The surface this nanobody covers is helical and rich in glutamate, with a few hydrophobic side chains and an arginine among the acids. It belongs to a DUF1657 domain-containing protein from Bacillota.

The target sequence is: MNTRDVLLKMVLDTQERVRDLETFSKQVDDNEVKETFQEFAEQTGLQSQRLRQLLDKYEMNSKNTFH

The starting nanobody is: EVQLQASGGGLVQAGGSLRLSCAASGRTFGIALMAWFRQAPGKEREFVTAISWVFGRTSYTDSVKGRFTISRDNAKNTVYLEMNSLKPEDTAVYYCATAKTFRQSRARKPSFYNYWGQGTQVTVSS

Structure prediction before any mutation:
């Protein structure tokens, strides 16, 4: 599996986790668990955004080296 | 290592409007929460409003609800504060701040925030 494929996989996996954390935060009735899920949703979302930036930069550089 | 530049302050009459901006630069990765605090002369810095970076979760102090609106532009690493129906009691230096984590129960505390801007003066005349 090449670098692009693993970057894409991790972008998708982190985005799925973000959706689950947000969804489940609305279902729990313990405030500490709810806040923890919201905290983790924000953190995992930031990680997904950074992975997306790496993927975009990697794909841009790869296109620039192909003629 | 995050630099925050607050701007948009000024002098307005009661009932007027202003729009503040806070632009983040430097090592902006990991900013999870941005907020506005204000400090009037002789008073302690107080929470005004905050927004989370990924989901845009907002909170407001009671005295500004319905009058102030926070928003963010993730592409520009910038948050905005639309201030409407301004009152003399809103007169203060407005500071923006950032934190590396989001925690709703801690977002109103100045000690939760890692980086602070220099502030912008808002003066509301009666």
């Amino acid at each position: 599996m090449n670098t692009r494929d693993v970057l894409l996989k991790m972008v998708l996996d982190t985005q799925e986790r973000v959706r689950d954390l947000e969804t489940f935060s609305k279902q729990v009735d313990d405030n500490e668990v709810k806040e923890t899920f919201q905290e983790f949703a924000e953190q995992t979302g930031l990680q997904s955004q950074r992975l997306r930036q790496l993927l975009d930069k990697y794909e841009m550089n790869s296109k620039n080296t192909f003629h | 290592e995050v630099q925050l530049q607050a701007s948009g302050g000024g002098l307005v009459q009661a009932g007027g409007s202003l729009r503040l901006s806070c632009a983040a630069s430097g090592r902006t990765f990991g900013i999870a929460l941005m907020a506005w605090f204000r400090q009037a002369p002789g008073k302690e810095r107080e929470f005004v409003t905050a927004i989370s970076w990924v989901f845009g979760r907002t909170s407001y102090t009671d005295s500004v609800k319905g009058r102030f609106t926070i928003s963010r532009d993730n592409a520009k690493n910038t948050v905005y504060l639309e201030m409407n129906s301004l009152k003399p009691e809103d007169t203060a230096v407005y500071y923006c701040a950032t934190a590396k984590t989001f925690r709703q129960s801690r977002a109103r505390k100045p000690s939760f925030y890692n980086y602070w801007g220099q502030g912008t003066q808002v003066t509301v005349s009666s």

Numbering runs sequentially along each chain and follows no antibody scheme. At the outset, the binder's CDR1 reaches target Arg50, CDR2 gathers around target Glu42, and CDR3 lies along the target from Glu32 to Gln43. Each candidate carries changes to the template, the best binder so far, and is compared with it. Nothing here is measured in a lab: every structure and every outcome is a computed prediction.

Problem: Is Thr101→Arg in CDR3 good or bad for predicted binding?

Solution: Neither. Threonine only grazes target Gln43, while arginine lies against target Glu39 and forms a salt bridge with it. The charges match, yet the new contact brings no clear gain, and the template stays.

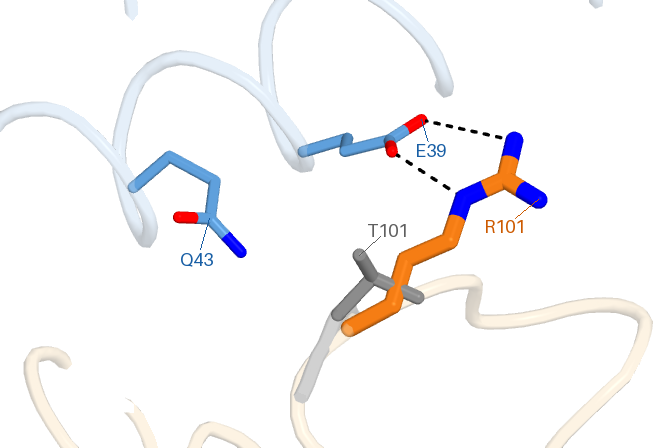
Thr101→Arg beside target Glu39 and Gln43, with the old side chain gray, the new one orange and target residues blue. The close-ups each come from a single predicted structure, whose polar contacts are dashed; the text goes by what most predictions agree on, which may be fewer bonds.

Problem: If Arg57→Asn and Phe102→Tyr go into the binder, is the modelled complex more or less stable?

Solution: Much less stable, with no reliable placement of the binder. In the template, Arg57 bridges to target Glu22 and Glu42, and Phe102 rests against target Gln38 and Glu42. Short, neutral asparagine cannot form those salt bridges, a plausible cause, though the changes are not tested separately.

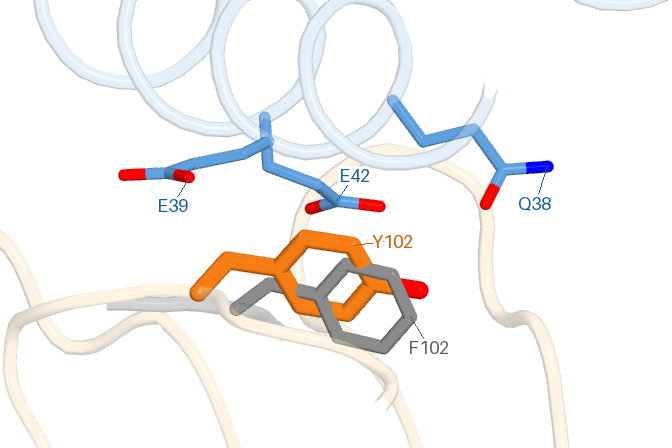
Phe102→Tyr laid onto the template's pose, near target Gln38, Glu39 and Glu42.

Problem: Is a candidate with Ala32→Lys, Gly56→Asp and Lys100→Arg expected to bind less well than the template?

Solution: Yes, far less well, and its position is uncertain. The binder's Ala32 and Gly56 both sit at the edge of target Glu42, while Lys100 hydrogen-bonds through its backbone to target Gln43. Lysine may crowd a small space, or aspartate may repel the glutamate, but no single change can be blamed.

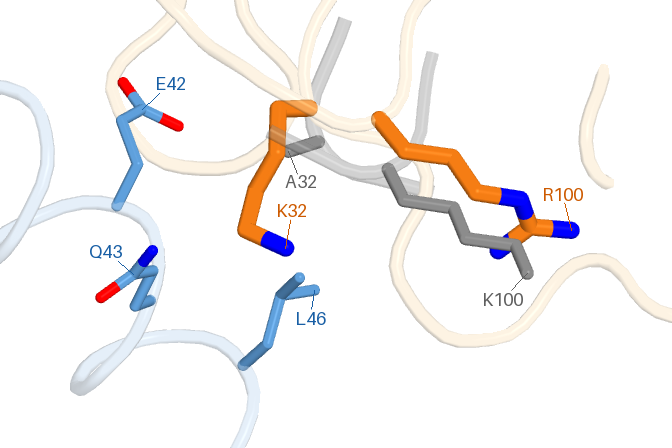
Ala32→Lys and Lys100→Arg, with target Glu42, Gln43 and Leu46.

Problem: Are Phe29→Asp and Gln104→Lys good or bad for computed binding?

Solution: Good, and this candidate becomes the template. Phe29 leans on target Arg50; aspartate keeps that contact and adds a salt bridge. Gln104 brushes target Glu35 and Gln38, and lysine brushes only Glu35. The new bridge is the visible gain, though extra positive charge near an acidic surface may also help.

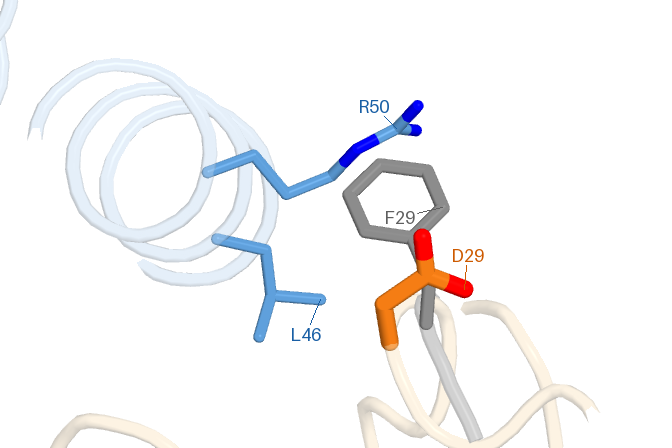
Phe29→Asp, with target Leu46 and Arg50.

Problem: With Asp29→Phe, Lys100→Leu and Ser105→Asn, does the predicted complex gain or lose stability?

Solution: It loses stability. The bridge to target Arg50 goes, as do the hydrogen bonds from Lys100 to target Gln43 and from Ser105 to target Glu35. The binder's Arg103 also lets go of target Glu32 and Glu35. Phe102 gains contact with target Glu39, apparently too little to offset losses in both loops.

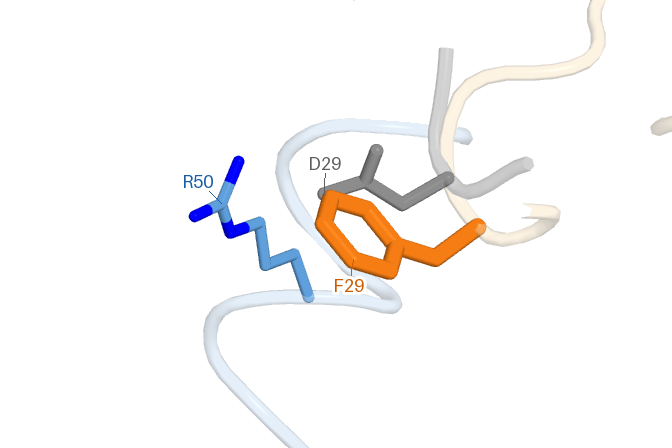
Asp29→Phe beside target Arg50.

Problem: Do Asp29→Asn, Ile31→Phe and Phe55→Lys weaken predicted binding?

Solution: Yes, greatly, leaving no dependable pose. Asparagine removes the charge facing target Arg50, and phenylalanine adds bulk where Ile31 skims target Leu46. Lysine replaces a ring that nestles among target Val18, Glu22, Ala41 and Glu42. Losing that largely nonpolar contact could be costly even with acids nearby, though the effects are entangled.

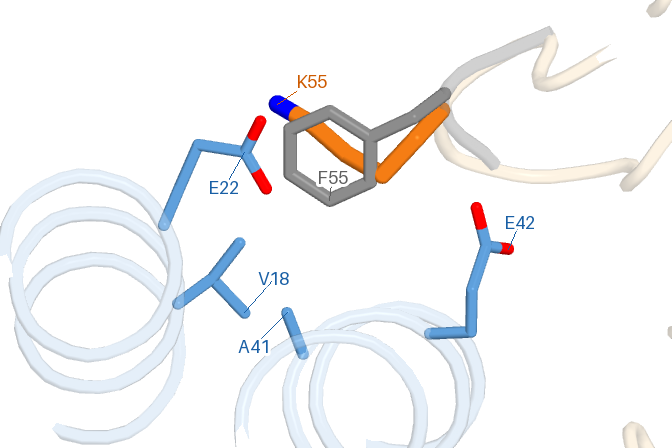
Phe55→Lys among target Val18, Glu22, Ala41 and Glu42.

Problem: For modelled binding, is the pair Phe102→Ile and Arg103→Trp good or bad?

Solution: Very bad, and the binder finds no convincing position. The template's Arg103 forms salt bridges with target Glu32, Glu35 and Glu39 and a hydrogen bond with target Thr36. Tryptophan has no charge to offer this acidic cluster. Isoleucine also removes the ring against target Gln38 and Glu42, so both may contribute.

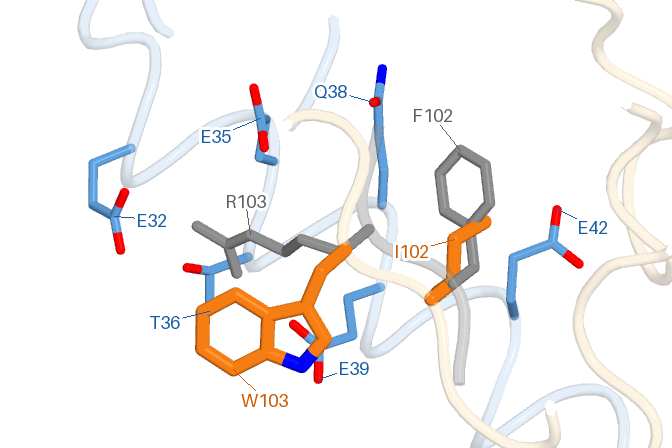
Phe102→Ile and Arg103→Trp laid onto the template's pose, with target Glu32, Glu35, Thr36, Gln38, Glu39 and Glu42.

Problem: Does Lys100→Asn alone make the computed complex more or less stable?

Solution: Less stable. The backbone hydrogen bond to target Gln43 disappears, and the binder's Arg103 again releases target Glu32 and Glu35. Since the lost bond comes from the main chain, the side chain probably acts indirectly, by influencing how CDR3 sits in this template.

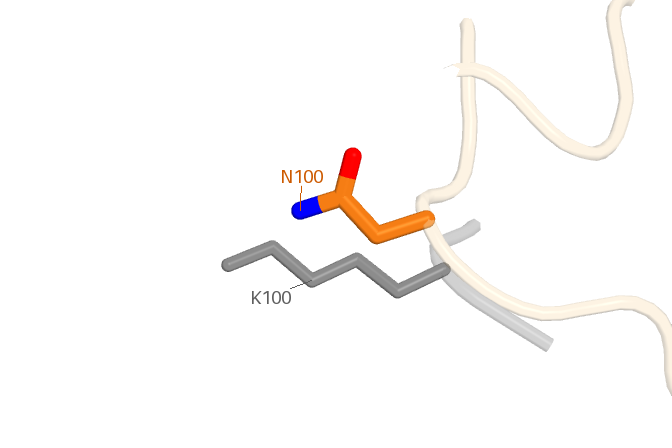
Lys100→Asn, with no target residue close enough to be drawn.

Problem: Is the Ile31→Leu, Phe55→Asn candidate predicted to bind less well than the template?

Solution: Yes, by a wide margin, with no trustworthy pose. Leucine is a mild substitution at a position that just reaches target Leu46. Asparagine is small and polar, poorly suited to covering target Val18 and Ala41 as Phe55 does. The missing ring is the likelier cause, though it is not isolated.

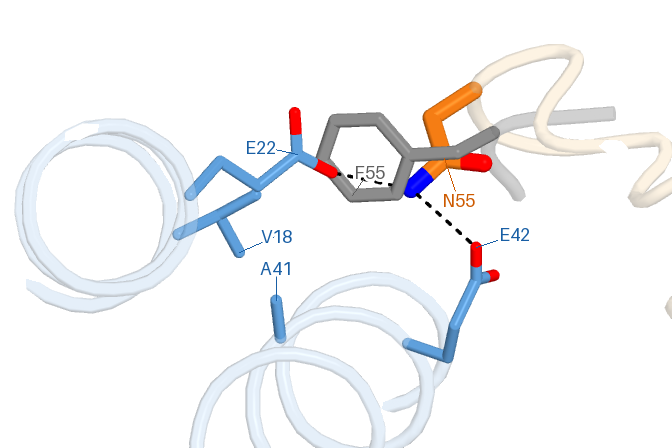
Phe55→Asn, with target Val18, Glu22, Ala41 and Glu42.

Problem: Taken together, do Leu33→Ala, Lys104→Trp and Asn114→Gln help or harm predicted binding?

Solution: They harm it. Binder positions 33 and 114 make no lasting target contact before or after, and position 104 trades a faint touch on target Glu35 for one on Glu39. The interface shifts elsewhere: Trp53 gains a backbone bond to target Glu42, and Phe102 moves from target Gln38 toward Glu39 and Gln43. Asp29 loses its bridge to target Arg50 and Lys100 its bond to target Gln43, losses that seem to outweigh the gains.

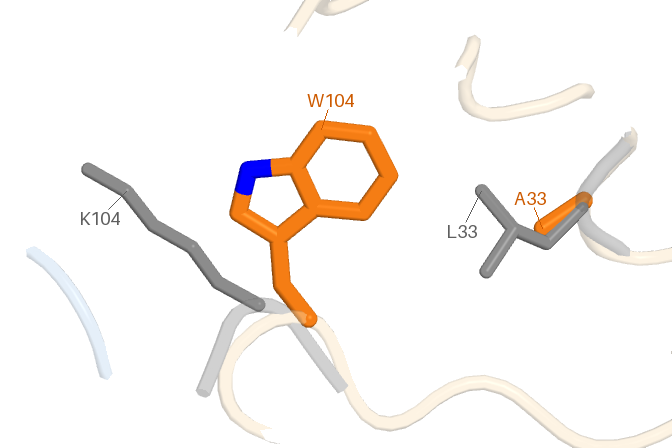
Lys104→Trp and Leu33→Ala, with the old binder laid onto the new pose and no target residue near enough to draw.

Problem: If Leu33→Ala, Thr101→Arg and Phe102→Tyr go in together, is the modelled complex more or less stable?

Solution: More stable, and this is the new template. Arg101 bridges to target Glu39, Tyr102 keeps the ring's contact with target Glu42 but leaves Gln38, and Trp53 gains a backbone bond to target Glu42. Ala33 stays clear of the target. Arg101 alone made little difference earlier, so the gain may depend on the combination. Tyrosine's acceptance here also points to Arg57→Asn as the trouble in their earlier pairing.

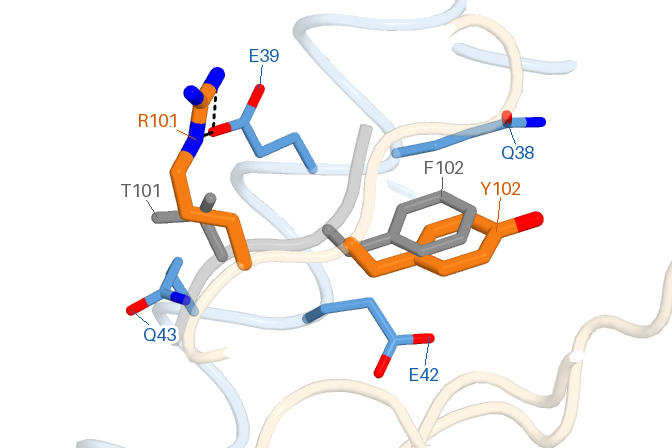
Phe102→Tyr and Thr101→Arg, with target Gln38, Glu39, Glu42 and Gln43.

Problem: Is binding expected to weaken with Asp29→Val, Gly30→Pro and Ser52→Asn?

Solution: Yes, sharply, and the binder cannot be placed reliably. Valine cannot pair with target Arg50, proline restricts the backbone near target Leu46, and asparagine is larger than the serine that hydrogen-bonds to target Glu42. Any of these could be responsible.

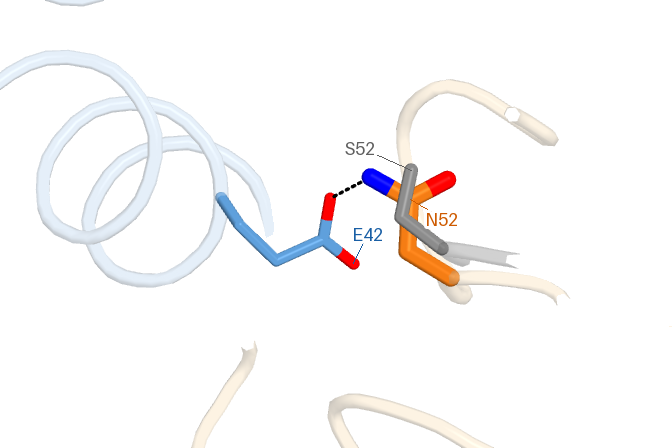
Ser52→Asn beside target Glu42.

Problem: Is Trp53→Arg in CDR2 good or bad for predicted binding?

Solution: Good, and the change joins the template. The backbone bond to target Glu42 remains, and arginine now also lies against target Leu46. Its long aliphatic stem can cover a hydrophobic neighbour while its charge suits the acidic surroundings, a likely explanation even though no salt bridge appears.

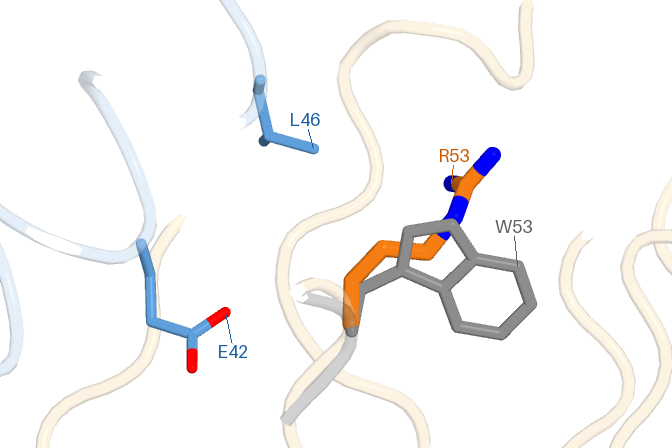
Trp53→Arg, with target Glu42 and Leu46.

Problem: In this template, does Lys100→Asn raise or lower the computed stability of the complex?

Solution: It stays about the same, so lysine is retained. This time asparagine preserves the backbone bond to target Gln43. The intervening changes may hold CDR3 more firmly, which would explain why one substitution has different effects in different templates.

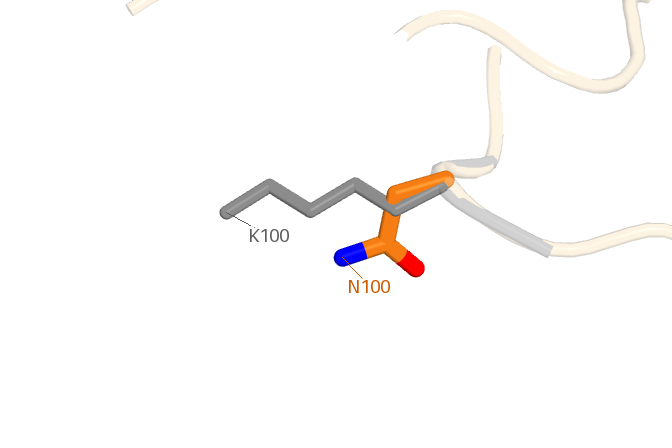
Lys100→Asn in the current template, with no target residue within drawing range.

Problem: Would the Gly30→Ser candidate be predicted to bind less well?

Solution: No, about as well, and the template is unchanged. Glycine and serine both just skim target Leu46, so this edge of CDR1 seems to accept a small side chain without benefiting from it.

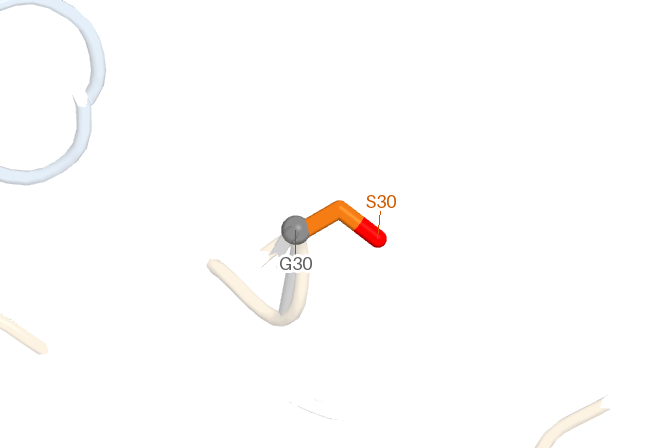
Gly30→Ser, with no target residue close enough to show.

Problem: Are Ser52→Gly, Arg57→Gln and Ser105→Tyr good or bad for modelled binding?

Solution: Very bad, with no credible pose. Glycine lacks the hydroxyl facing target Glu42, glutamine lacks the charge that pairs with target Glu22 and Glu42, and bulky tyrosine replaces the serine bonded to target Glu35. Several polar anchors are altered at once, so their separate costs are unknown.

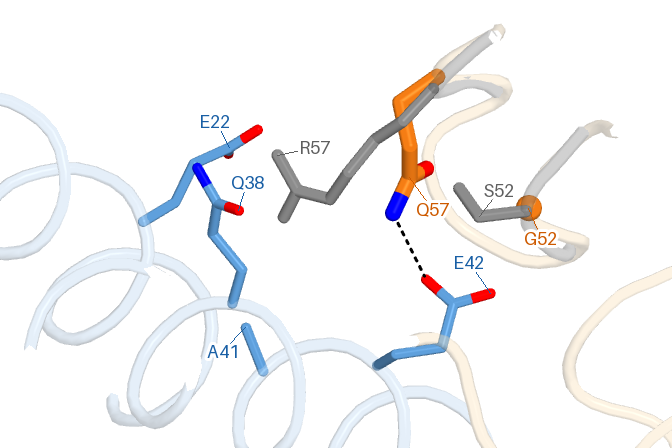
Arg57→Gln and Ser52→Gly, with target Glu22, Gln38, Ala41 and Glu42.

Problem: If Phe55→Trp goes into the binder, is the predicted complex more or less stable?

Solution: Much less stable. Tryptophan still meets target Val18 and Glu22, keeps the backbone bond to Glu42, and even adds a hydrogen bond to Glu22. However, it no longer fits closely against target Ala41 and Glu42. Farther away, Asp29 loses target Arg50 and Arg103 loses target Thr36. The larger ring probably seats poorly and shifts the binder.

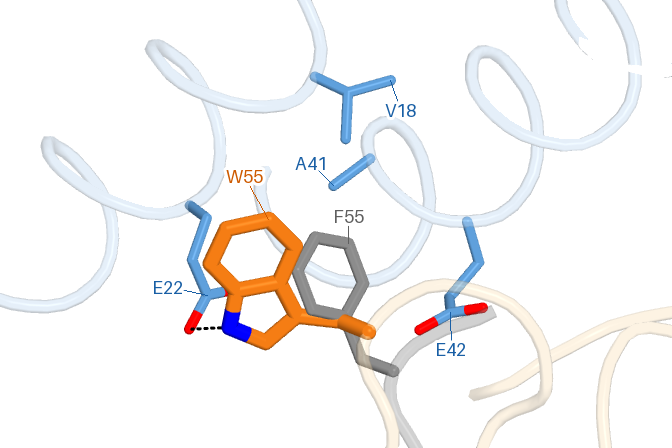
Phe55→Trp among target Val18, Glu22, Ala41 and Glu42.

Problem: Is a binder with Val54→His and Phe55→Glu expected to bind less well than the template?

Solution: Yes, far less well, and its placement is unreliable. Val54 fits against target Glu42, Gly45 and Leu46, where histidine would be bulkier and more polar. Glutamate replaces the Phe55 ring with a negative charge near target Glu22 and Glu42. Crowding and repulsion are both plausible.

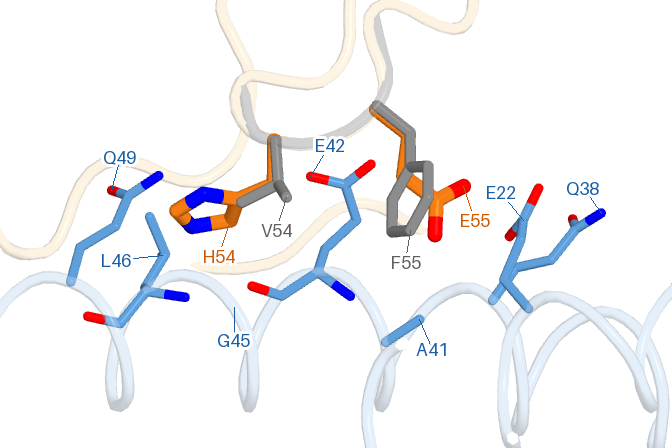
Phe55→Glu and Val54→His laid onto the template's pose, with target residues including Glu22, Ala41, Glu42, Gly45 and Leu46.

Problem: Is Lys104→Trp on its own good or bad for computed binding?

Solution: Very bad. Lysine only brushes target Glu35, and tryptophan makes no lasting contact, so direct contacts hardly explain the drop. Tyr102 gains target Glu39, but Ser52 loosens against target Glu42, and the backbone bonds from Arg53 to target Glu42 and Lys100 to target Gln43 vanish. Added bulk or lost charge may disturb the loops.

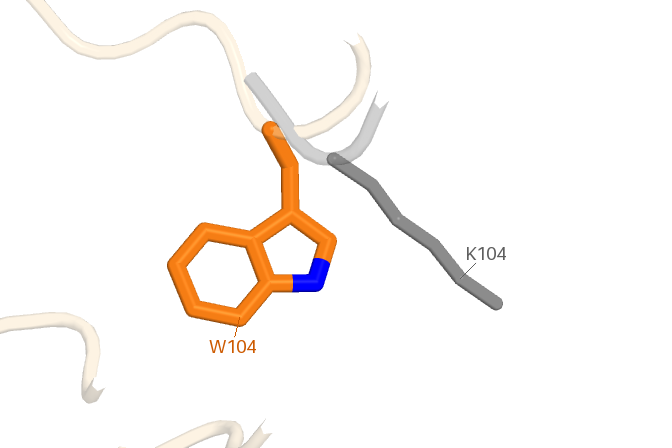
Lys104→Trp, with the old binder laid onto the new pose and no target residue near enough to draw.

The best design is the template carrying Phe29→Asp, Leu33→Ala, Trp53→Arg, Thr101→Arg, Phe102→Tyr and Gln104→Lys. Its predicted binding is far better than the starting nanobody's, although the modelled interface is only moderately certain.

Its sequence is: EVQLQASGGGLVQAGGSLRLSCAASGRTDGIAAMAWFRQAPGKEREFVTAISRVFGRTSYTDSVKGRFTISRDNAKNTVYLEMNSLKPEDTAVYYCATAKRYRKSRARKPSFYNYWGQGTQVTVSS

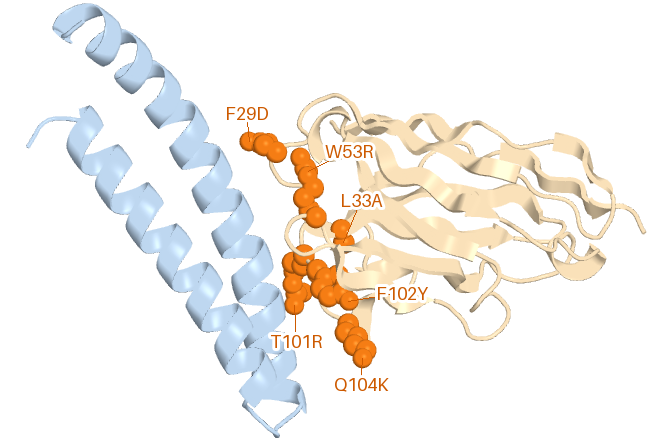
The whole final complex, with the target pale blue, the binder pale orange and side chains that differ from the start as orange spheres.

The predictions favor a binder centred on target Glu42, held by a small hydroxyl at binder position 52, the backbone of positions 53 to 55, arginine at 57 and an aromatic ring at 102. Beside that centre they favor fitted nonpolar contacts: phenylalanine at 55 over target Val18 and Ala41, valine at 54 against target Gly45 and Leu46, and the stem of Arg53 along Leu46. Around it they favor matched charges, with Arg57 reaching target Glu22, Arg101 and Arg103 facing target Glu39, and Asp29 meeting target Arg50. Arg103 and Ser105 hold target Glu35, while position 100 needs to keep its backbone bond to target Gln43.

The clearest changes to avoid, each tested alone, are tryptophan at binder positions 55 and 104. Combined changes also argue against charged or polar replacements for Phe55 and against neutralizing Arg57 or Arg103. Overall, the predictions favor positive side chains facing the target's glutamates, provided the close fit around Glu42 is preserved.